User: Which surface of the target, a DUF3764 domain-containing protein, does this nanobody cover?

Target: MAVTFVVNYEVKDFNIWKERFESNSENRDKAGIKATPYREIQDSNKVYVIGQAPSVEILQGMFGNPKFVELMKQAGVISEPNVVLLQNS

Starting nanobody: QVQLQESGGGLVQSGGSLRLSCAASRNAILLMAMGWYRQAPGNQRELVASILNDGSTNYVDSVKGRFTISRDIAENTVYLQMNSLNPEDTAVYYCKGERAGISGDLDYWGKGTQVTVSS

Predicted starting complex, target first:
């Protein structure tokens, strides 16, 4: 039912991306998605977002939506997202 | 990158049923709208059924009520249940995945699986 996810990608400028990520919090809240941004210690433009969604279907509705892809482009994302789904036992 | 592999095709009598499966690379269909297409000899490849990111489904009129598309996102698999088959359904069936990407739209096709319906 609930799912934990990790999404990683590369961005042009972490600070610009982070501002856009934080400004998008209302859309995440509407979908019931919680997410925390991180970046690699040795490469500040490699971003990881770790979070939870109420279901895999809700997560697909966000990540597969062309509007969301456009927001990622505007935030400076420059690589295709890699998504890993995780479960607790 | 993304790989799609169909299975479940074969020879079946008119009135029979088959279930096609399309296995995708891990986590691939999470990001994609999925569909089944078919191509009979001498014809263009045509859409049969699709399932969009929000779970909504569409069917070409000739298969409505007989075919059902479904998916299991966690297993990265899309299905096509085909009932009440008739010879006009004979074709190679292809799985397709599509999505908006960072660098442009992305389409992925499987290699196809043959379905042959005898009268």

Reply: It covers a largely helical stretch from Val56 to Lys73, plus the following loop and strand. In CDR1, Leu30 rests against the target's Leu59, Gln60, Phe63 and Val83, while the backbone hydrogen-bonds to Gln60. CDR2 meets the target's Gly64. In CDR3, Ile102 lies along the target loop from Val77 to Glu80, and Arg99 forms a salt bridge with Glu80.

Numbering is sequential along each chain, with no antibody scheme. All structures and binding effects here are computed, not measured.

User: Call the best design so far the reference. Imagine a version differing only by Asn27 to Ser and Gly101 to Ser. How does its affinity compare?

Reply: Its predicted affinity is lower. In the reference, Asn27 in CDR1 hydrogen-bonds to the backbone of the target's Val83, and Gly101 in CDR3 grazes the target's Val69, Lys73 and Glu80. The mutant cannot be placed reliably, and either mutation could be responsible. Neither is kept.

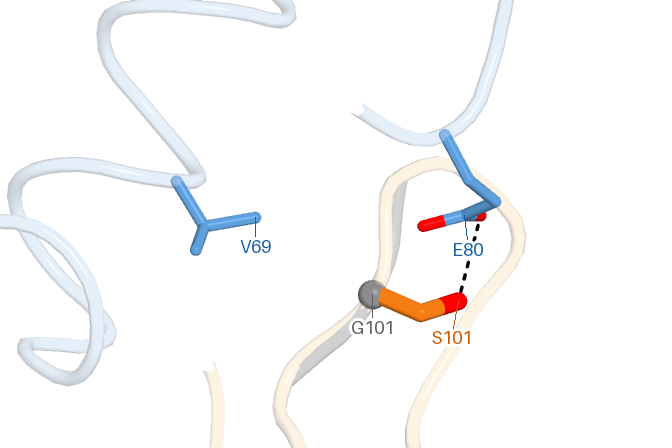
Gly101 to Ser near the target's Val69 and Glu80, with the old residue gray, the new one orange and target residues blue. Only one of the repeated predictions is pictured each time, with dashes for its possible hydrogen bonds; only those that persist from model to model count as bonds in the text.

User: Would Asn58 to Lys strengthen the binder's grip?

Reply: No, predicted binding stays roughly where it is. Neither residue at this CDR2 position makes lasting contact with the target, so the added charge probably has no partner. Asn58 stays.

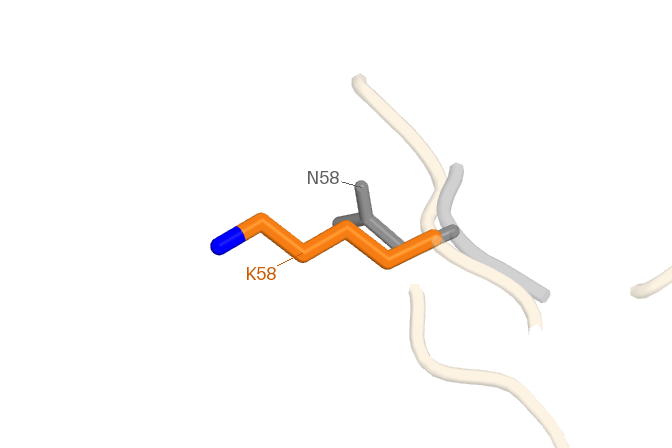
Asn58 to Lys, with no target residue near enough to draw.

User: True or false: Leu30 to Val with Ser103 to Gly strengthens binding.

Reply: False; modelled binding gets weaker, and both are dropped. Leu30 fills a largely hydrophobic patch, while Ser103 in CDR3 only brushes the target's Glu80. Valine has less reach and glycine may loosen the loop, but no dependable structure emerges, and this round cannot separate the two.

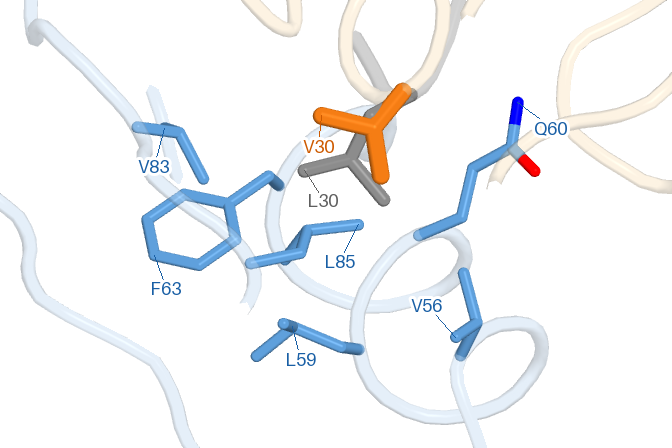
Leu30 to Val beside the target's Leu59, Gln60, Phe63 and Val83.

User: How does Ile102 to Phe alter recognition of the target?

Reply: Recognition is predicted to worsen, so Ile102 stays. It nestles against the target's Lys73 and Val77 through Glu80, with its backbone hydrogen-bonded to Glu80. The mutant's placement is uncertain, but a rigid ring may be too bulky there.

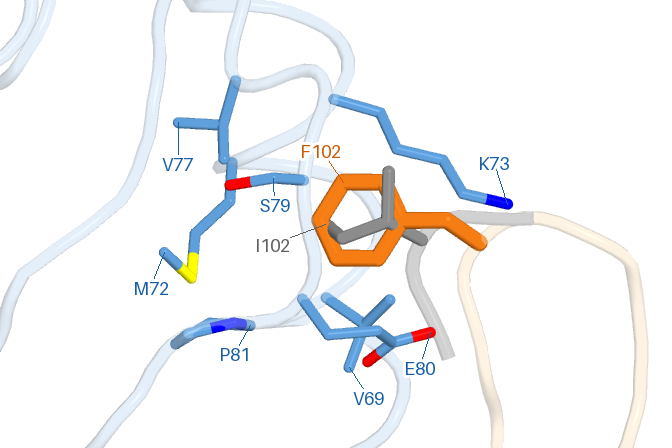
Ile102 to Phe among the target's Lys73, Val77, Ser79 and Glu80.

User: Would Gly101 to Glu help or hurt?

Reply: It is expected to hurt, and is not kept. Gly101 sits close to the target's Val69 and Glu80, so glutamate might crowd the former or repel the latter. With no trustworthy model of the mutant complex, that remains an inference.

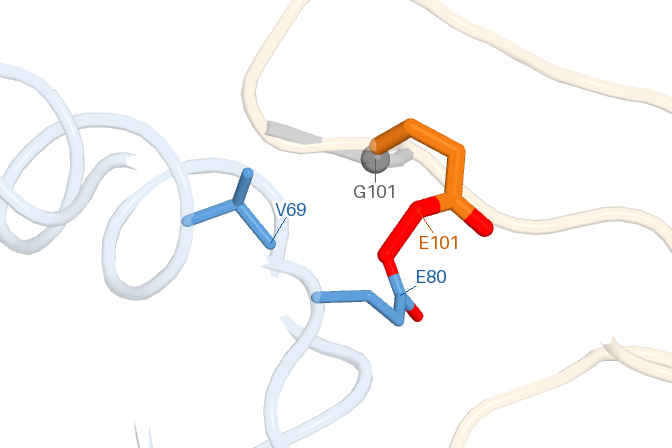
Gly101 to Glu near the target's Val69 and Glu80.

User: Imagine Gly101 to Tyr together with Ser103 to Asn. How would affinity compare?

Reply: Computed affinity is lower than that of the reference, which stands. Both original residues touch the target only lightly, and the mutant has no clear binding arrangement. Serine, glutamate and tyrosine at 101 all appear in poorer designs, suggesting a need for glycine's small size or flexibility, though only glutamate is tested alone.

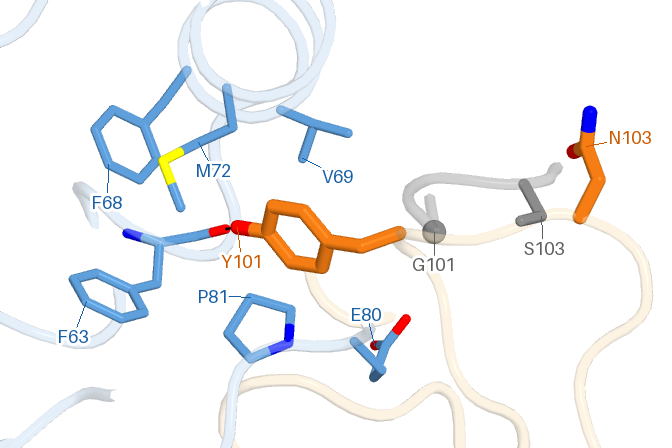
Gly101 to Tyr and Ser103 to Asn, with the target's Phe63, Val69, Met72 and Glu80.

User: Would Asn53 to Trp strengthen the grip?

Reply: Yes, predicted binding strengthens greatly. Asn53 in CDR2 rests only on the target's Gly64, whereas tryptophan extends across Gly64, Asn65 and Pro66. Glycine leaves the backbone exposed and proline offers a nonpolar ring, a surface that plausibly suits a broad, flat indole. This design becomes the reference.

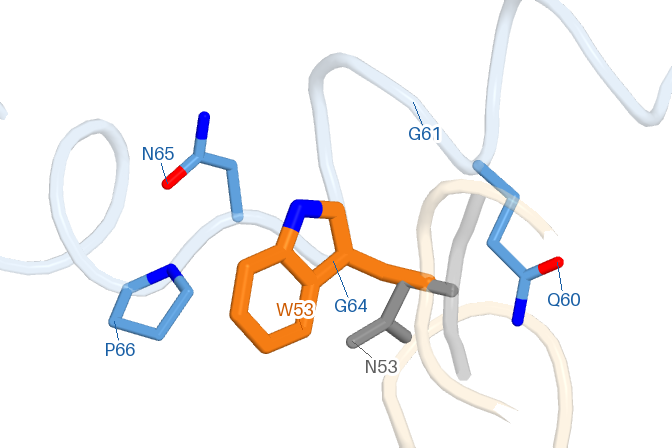
Asn53 to Trp beside the target's Gly64, Asn65 and Pro66.

User: True or false: Leu30 to Phe strengthens binding.

Reply: False; predicted binding weakens, and Leu30 stays. Phenylalanine keeps leucine's contacts with the target's Leu59, Gln60 and Val83 and adds Val56, Phe63 and Leu85. Meanwhile, the binder's framework residue Ile73 loses the target's Glu57. The ring may shift the binder, so touching more need not mean fitting better.

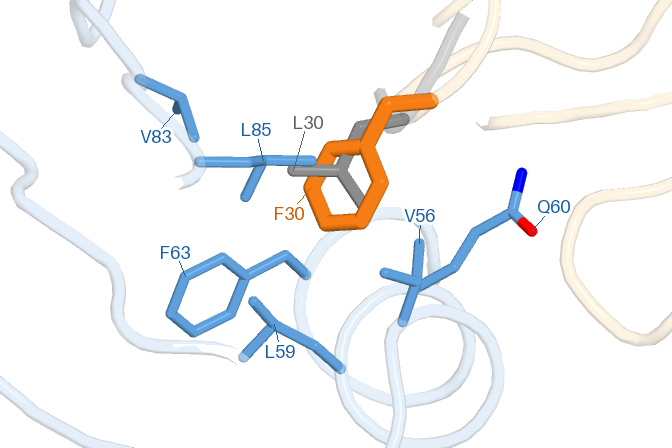
Leu30 to Phe among the target's Val56, Leu59, Phe63, Val83 and Leu85.

User: How does Ser103 to Gln alter recognition?

Reply: Modelled recognition is essentially unchanged. Serine's backbone hydrogen bond to the target's Glu80 gives way to a bond from glutamine to the backbone of the target's Ile78. It looks like an even trade, and Ser103 stays.

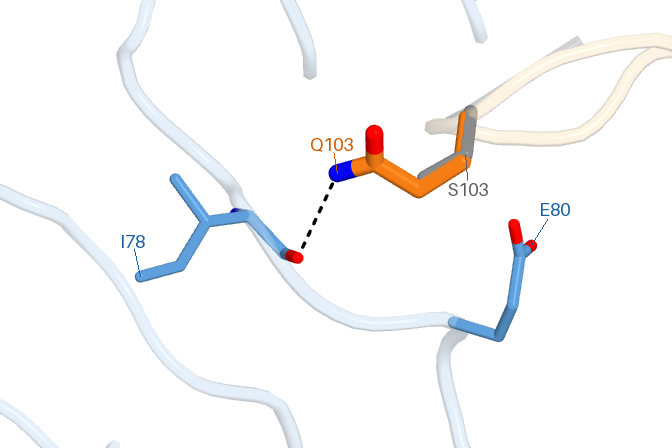
Ser103 to Gln near the target's Ile78 and Glu80.

User: Would Leu30 to Gln help or hurt?

Reply: It hurts badly in the prediction and is discarded. Leucine lies against the target's Leu59, Gln60 and Val83, while the mutant finds no convincing position. Burying a polar amide in this greasy patch probably costs hydrogen bonds to water without replacing them.

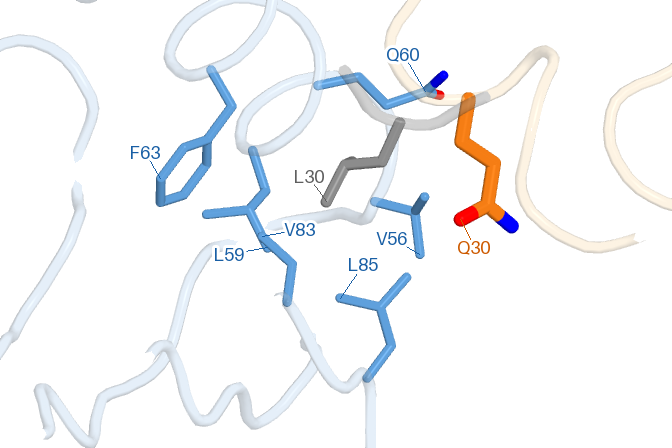
Leu30 to Gln beside the target's Leu59, Gln60, Phe63 and Val83.

User: Imagine changing only Met32 to Lys. How would affinity compare?

Reply: Predicted affinity is higher, and Lys32 joins the reference. Methionine's backbone hydrogen bond to the target's Gln60 is replaced by lysine packing against the target's Pro66, presumably through its hydrocarbon stem.

Other CDR1 contacts shift too: Ile29 gains the target's Leu59, Gln60 and Val83, while Leu30 gives up Leu59 and Gln60, hydrogen bond included. The benefit may come partly from this rearrangement.

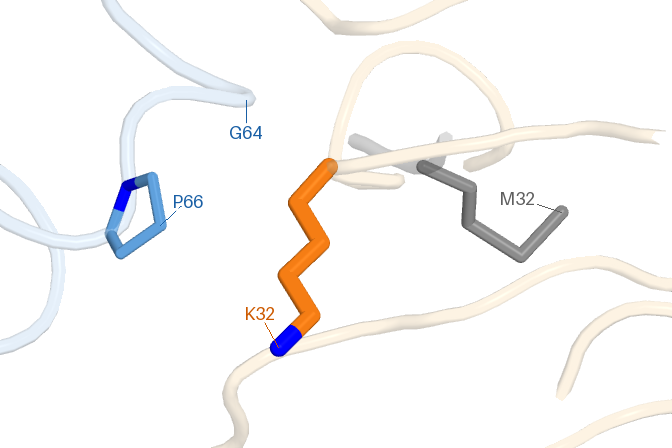
Met32 to Lys near the target's Gly64 and Pro66.

User: Would Ala28 to Ile with Leu31 to Phe strengthen the grip?

Reply: Yes, computed binding strengthens, and both are carried forward. Ala28 only skims the target's Gln60, whereas Ile28 bonds to it through its backbone. Position 31 keeps its own backbone bond to Gln60, and the binder's Ile29 exchanges the target's Leu85 for Val56. The larger side chains may help shape CDR1, but this round cannot credit either alone.

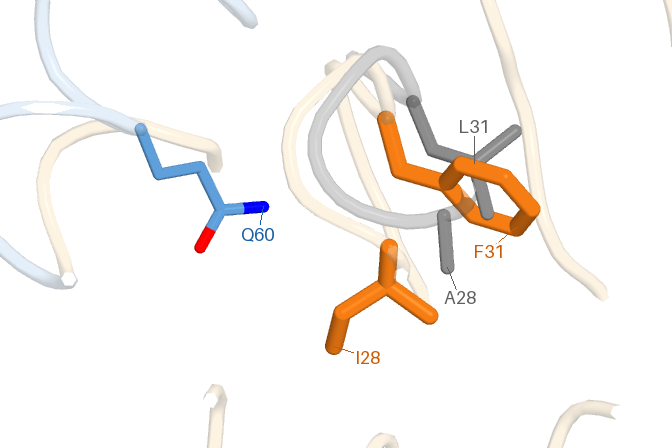
Ala28 to Ile and Leu31 to Phe around the target's Gln60.

User: True or false: Leu30 to Ile with Ala100 to Asp strengthens binding.

Reply: False; binding is predicted to weaken, so neither is kept. Leu30 now sits against the target's Phe63, Pro81 and Val83, while isoleucine hardly reaches the surface. In CDR3, Ala100 contacts the target's Pro66 and Val69, but aspartate retains only Val69. Altered branching, a charge on a nonpolar surface, or both could be responsible.

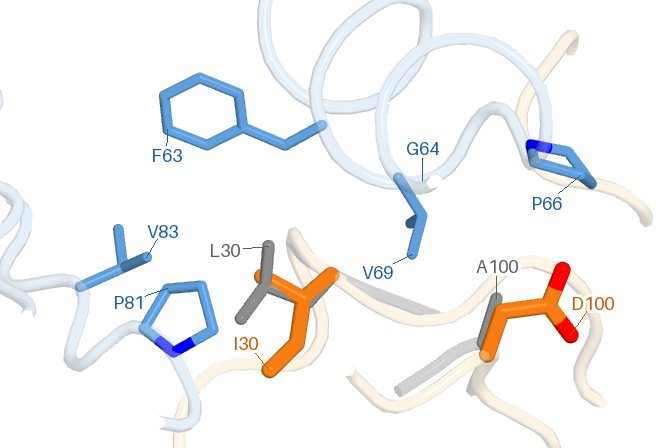
Leu30 to Ile and Ala100 to Asp, with the target's Phe63, Pro66, Val69, Pro81 and Val83.

User: How does Ile28 to Trp with Trp53 to Tyr alter recognition?

Reply: Predicted recognition worsens, and the reference stands. Position 28 keeps its backbone bond to the target's Gln60, and tyrosine, like tryptophan, covers the target's Gly61, Gly64, Asn65 and Pro66. The binder's Ile29 trades the target's Val56 for Phe63. These similar contacts do not explain the loss or single out a mutation.

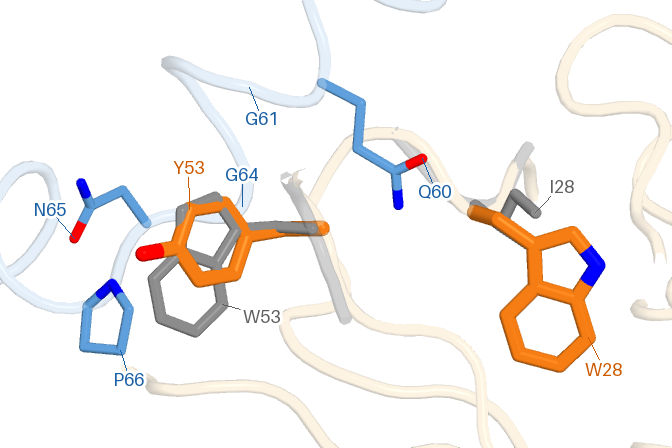
Ile28 to Trp and Trp53 to Tyr, with the target's Gln60, Gly61, Gly64, Asn65 and Pro66.

User: Would Phe31 to Asn help or hurt?

Reply: It hurts modelled binding, so Phe31 stays. The backbone bond to the target's Gln60 survives, but the binder's Ile29 leaves the target's Val56, gaining Phe63 and a backbone-to-backbone bond with Gly64. Phenylalanine may therefore act indirectly, by supporting the shape of CDR1.

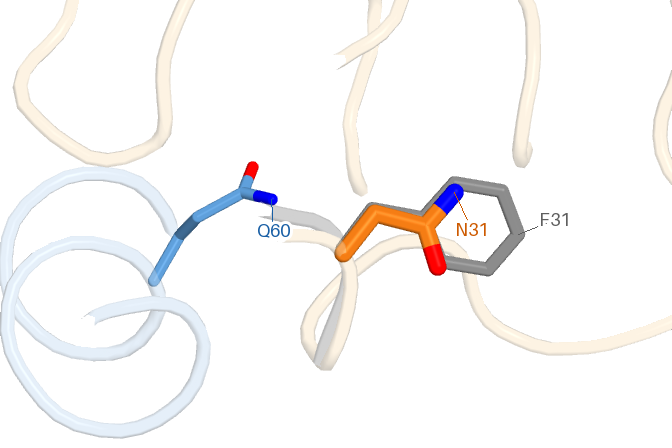
Phe31 to Asn beside the target's Gln60.

User: Imagine Ile102 to Lys together with Ser103 to Tyr. How would affinity compare?

Reply: Expected affinity is far lower, and both are dropped. Isoleucine's packing along the target's Val77 to Glu80 disappears, as do the backbone bonds from both positions to Glu80. Lys102 has only a backbone bond to the target's Lys73, and Tyr103 makes no stable contact.

In CDR1, Ile29 swaps the target's Val56 for Phe63, and Leu30 loses the target's Pro81. CDR3 seems to release the target loop, through either mutation or both.

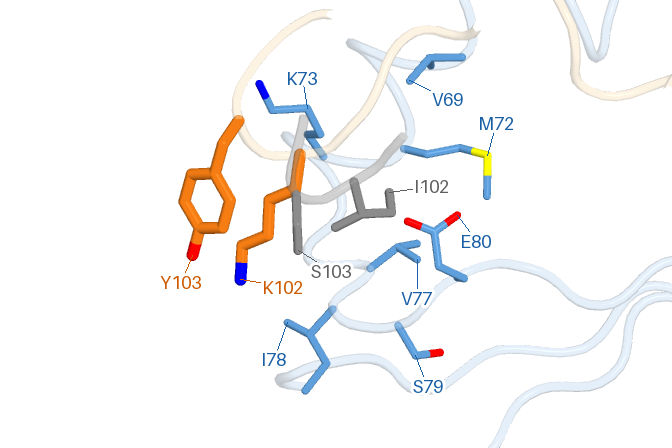
Ile102 to Lys and Ser103 to Tyr, with the target's Lys73 and Val77 through Glu80.

User: Would Leu30 to Tyr strengthen the grip?

Reply: No, the predicted grip weakens, and Leu30 stays. Leucine touches the target's Phe63, Pro81 and Val83, but tyrosine keeps only Val83. As with phenylalanine, an aromatic ring seems to be a poorer shape for this spot.

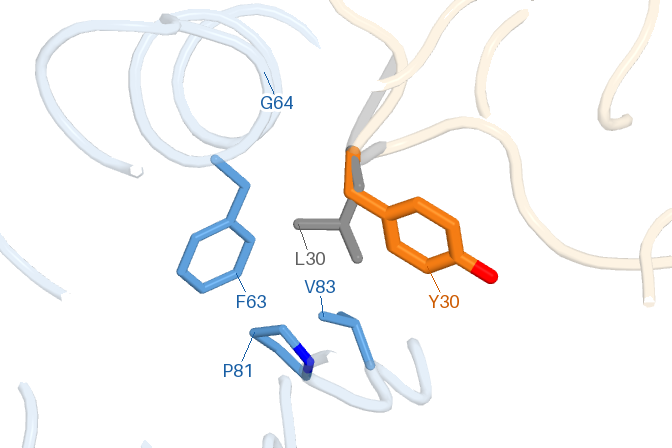
Leu30 to Tyr near the target's Phe63, Pro81 and Val83.

User: True or false: Ile102 to Val strengthens binding.

Reply: False; computed binding is essentially unchanged. Valine preserves the packing along the target's Val77 to Glu80 and the backbone bond to Glu80, and also touches Lys73. The binder's Ile29 gains the target's Phe63. A slightly smaller branched side chain apparently does the same job, and the reference keeps Ile102.

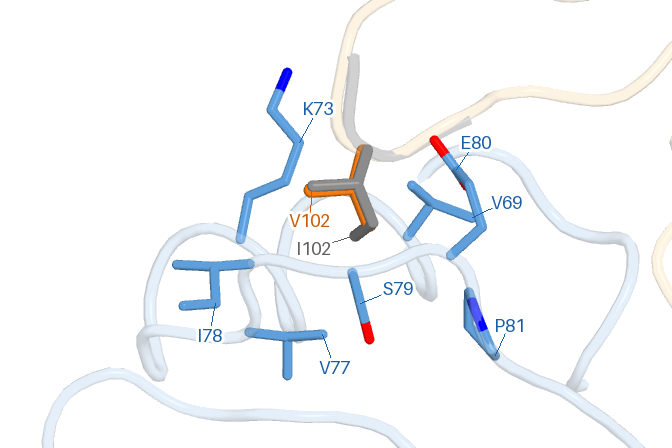
Ile102 to Val beside the target's Lys73 and Val77 through Glu80.

User: Which design comes out best overall?

Reply: The one carrying Ala28 to Ile, Leu31 to Phe, Met32 to Lys and Asn53 to Trp. It is predicted to bind far better than the start, with a confidently modelled interface.

Final sequence: QVQLQESGGGLVQSGGSLRLSCAASRNIILFKAMGWYRQAPGNQRELVASILWDGSTNYVDSVKGRFTISRDIAENTVYLQMNSLNPEDTAVYYCKGERAGISGDLDYWGKGTQVTVSS

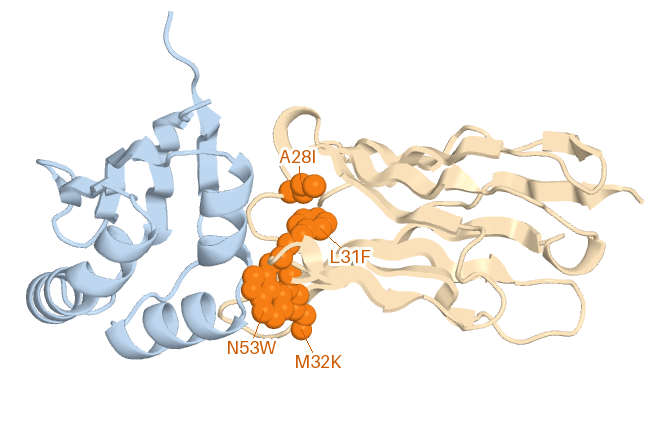
The whole final complex, with the target pale blue, the binder pale orange and side chains that differ from the start as orange spheres.

User: What does this target want from a binder?

Reply: The predictions favor well-fitted nonpolar side chains, supported by hydrogen bonds from the binder's backbone to the target's Gln60 and Glu80. The clearest gain is tryptophan at binder position 53, spread over the target's Gly61, Gly64, Asn65 and Pro66.

In CDR1, they favor leucine at 30 against the target's Phe63, Pro81 and Val83, and lysine at 32 against its Pro66. Ile28 and Phe31 may support the loop, while Ile29 covers the target's Val56 and Leu59 and Asn27 bonds to its Val83.

In CDR3, they favor isoleucine or valine at 102 along the target loop, and glycine at 101. The best design also retains the small Ala100 and the salt bridge from Arg99 to the target's Glu80, though no round varies Arg99. Lysine at binder position 58 and glutamine at 103 make little difference.

The predictions argue against aromatic rings or glutamine at 30, asparagine at 31, glutamate at 101 and phenylalanine at 102. Valine or isoleucine at 30, aspartate at 100 and lysine at 102 also look unfavorable, but that evidence comes only from paired mutations.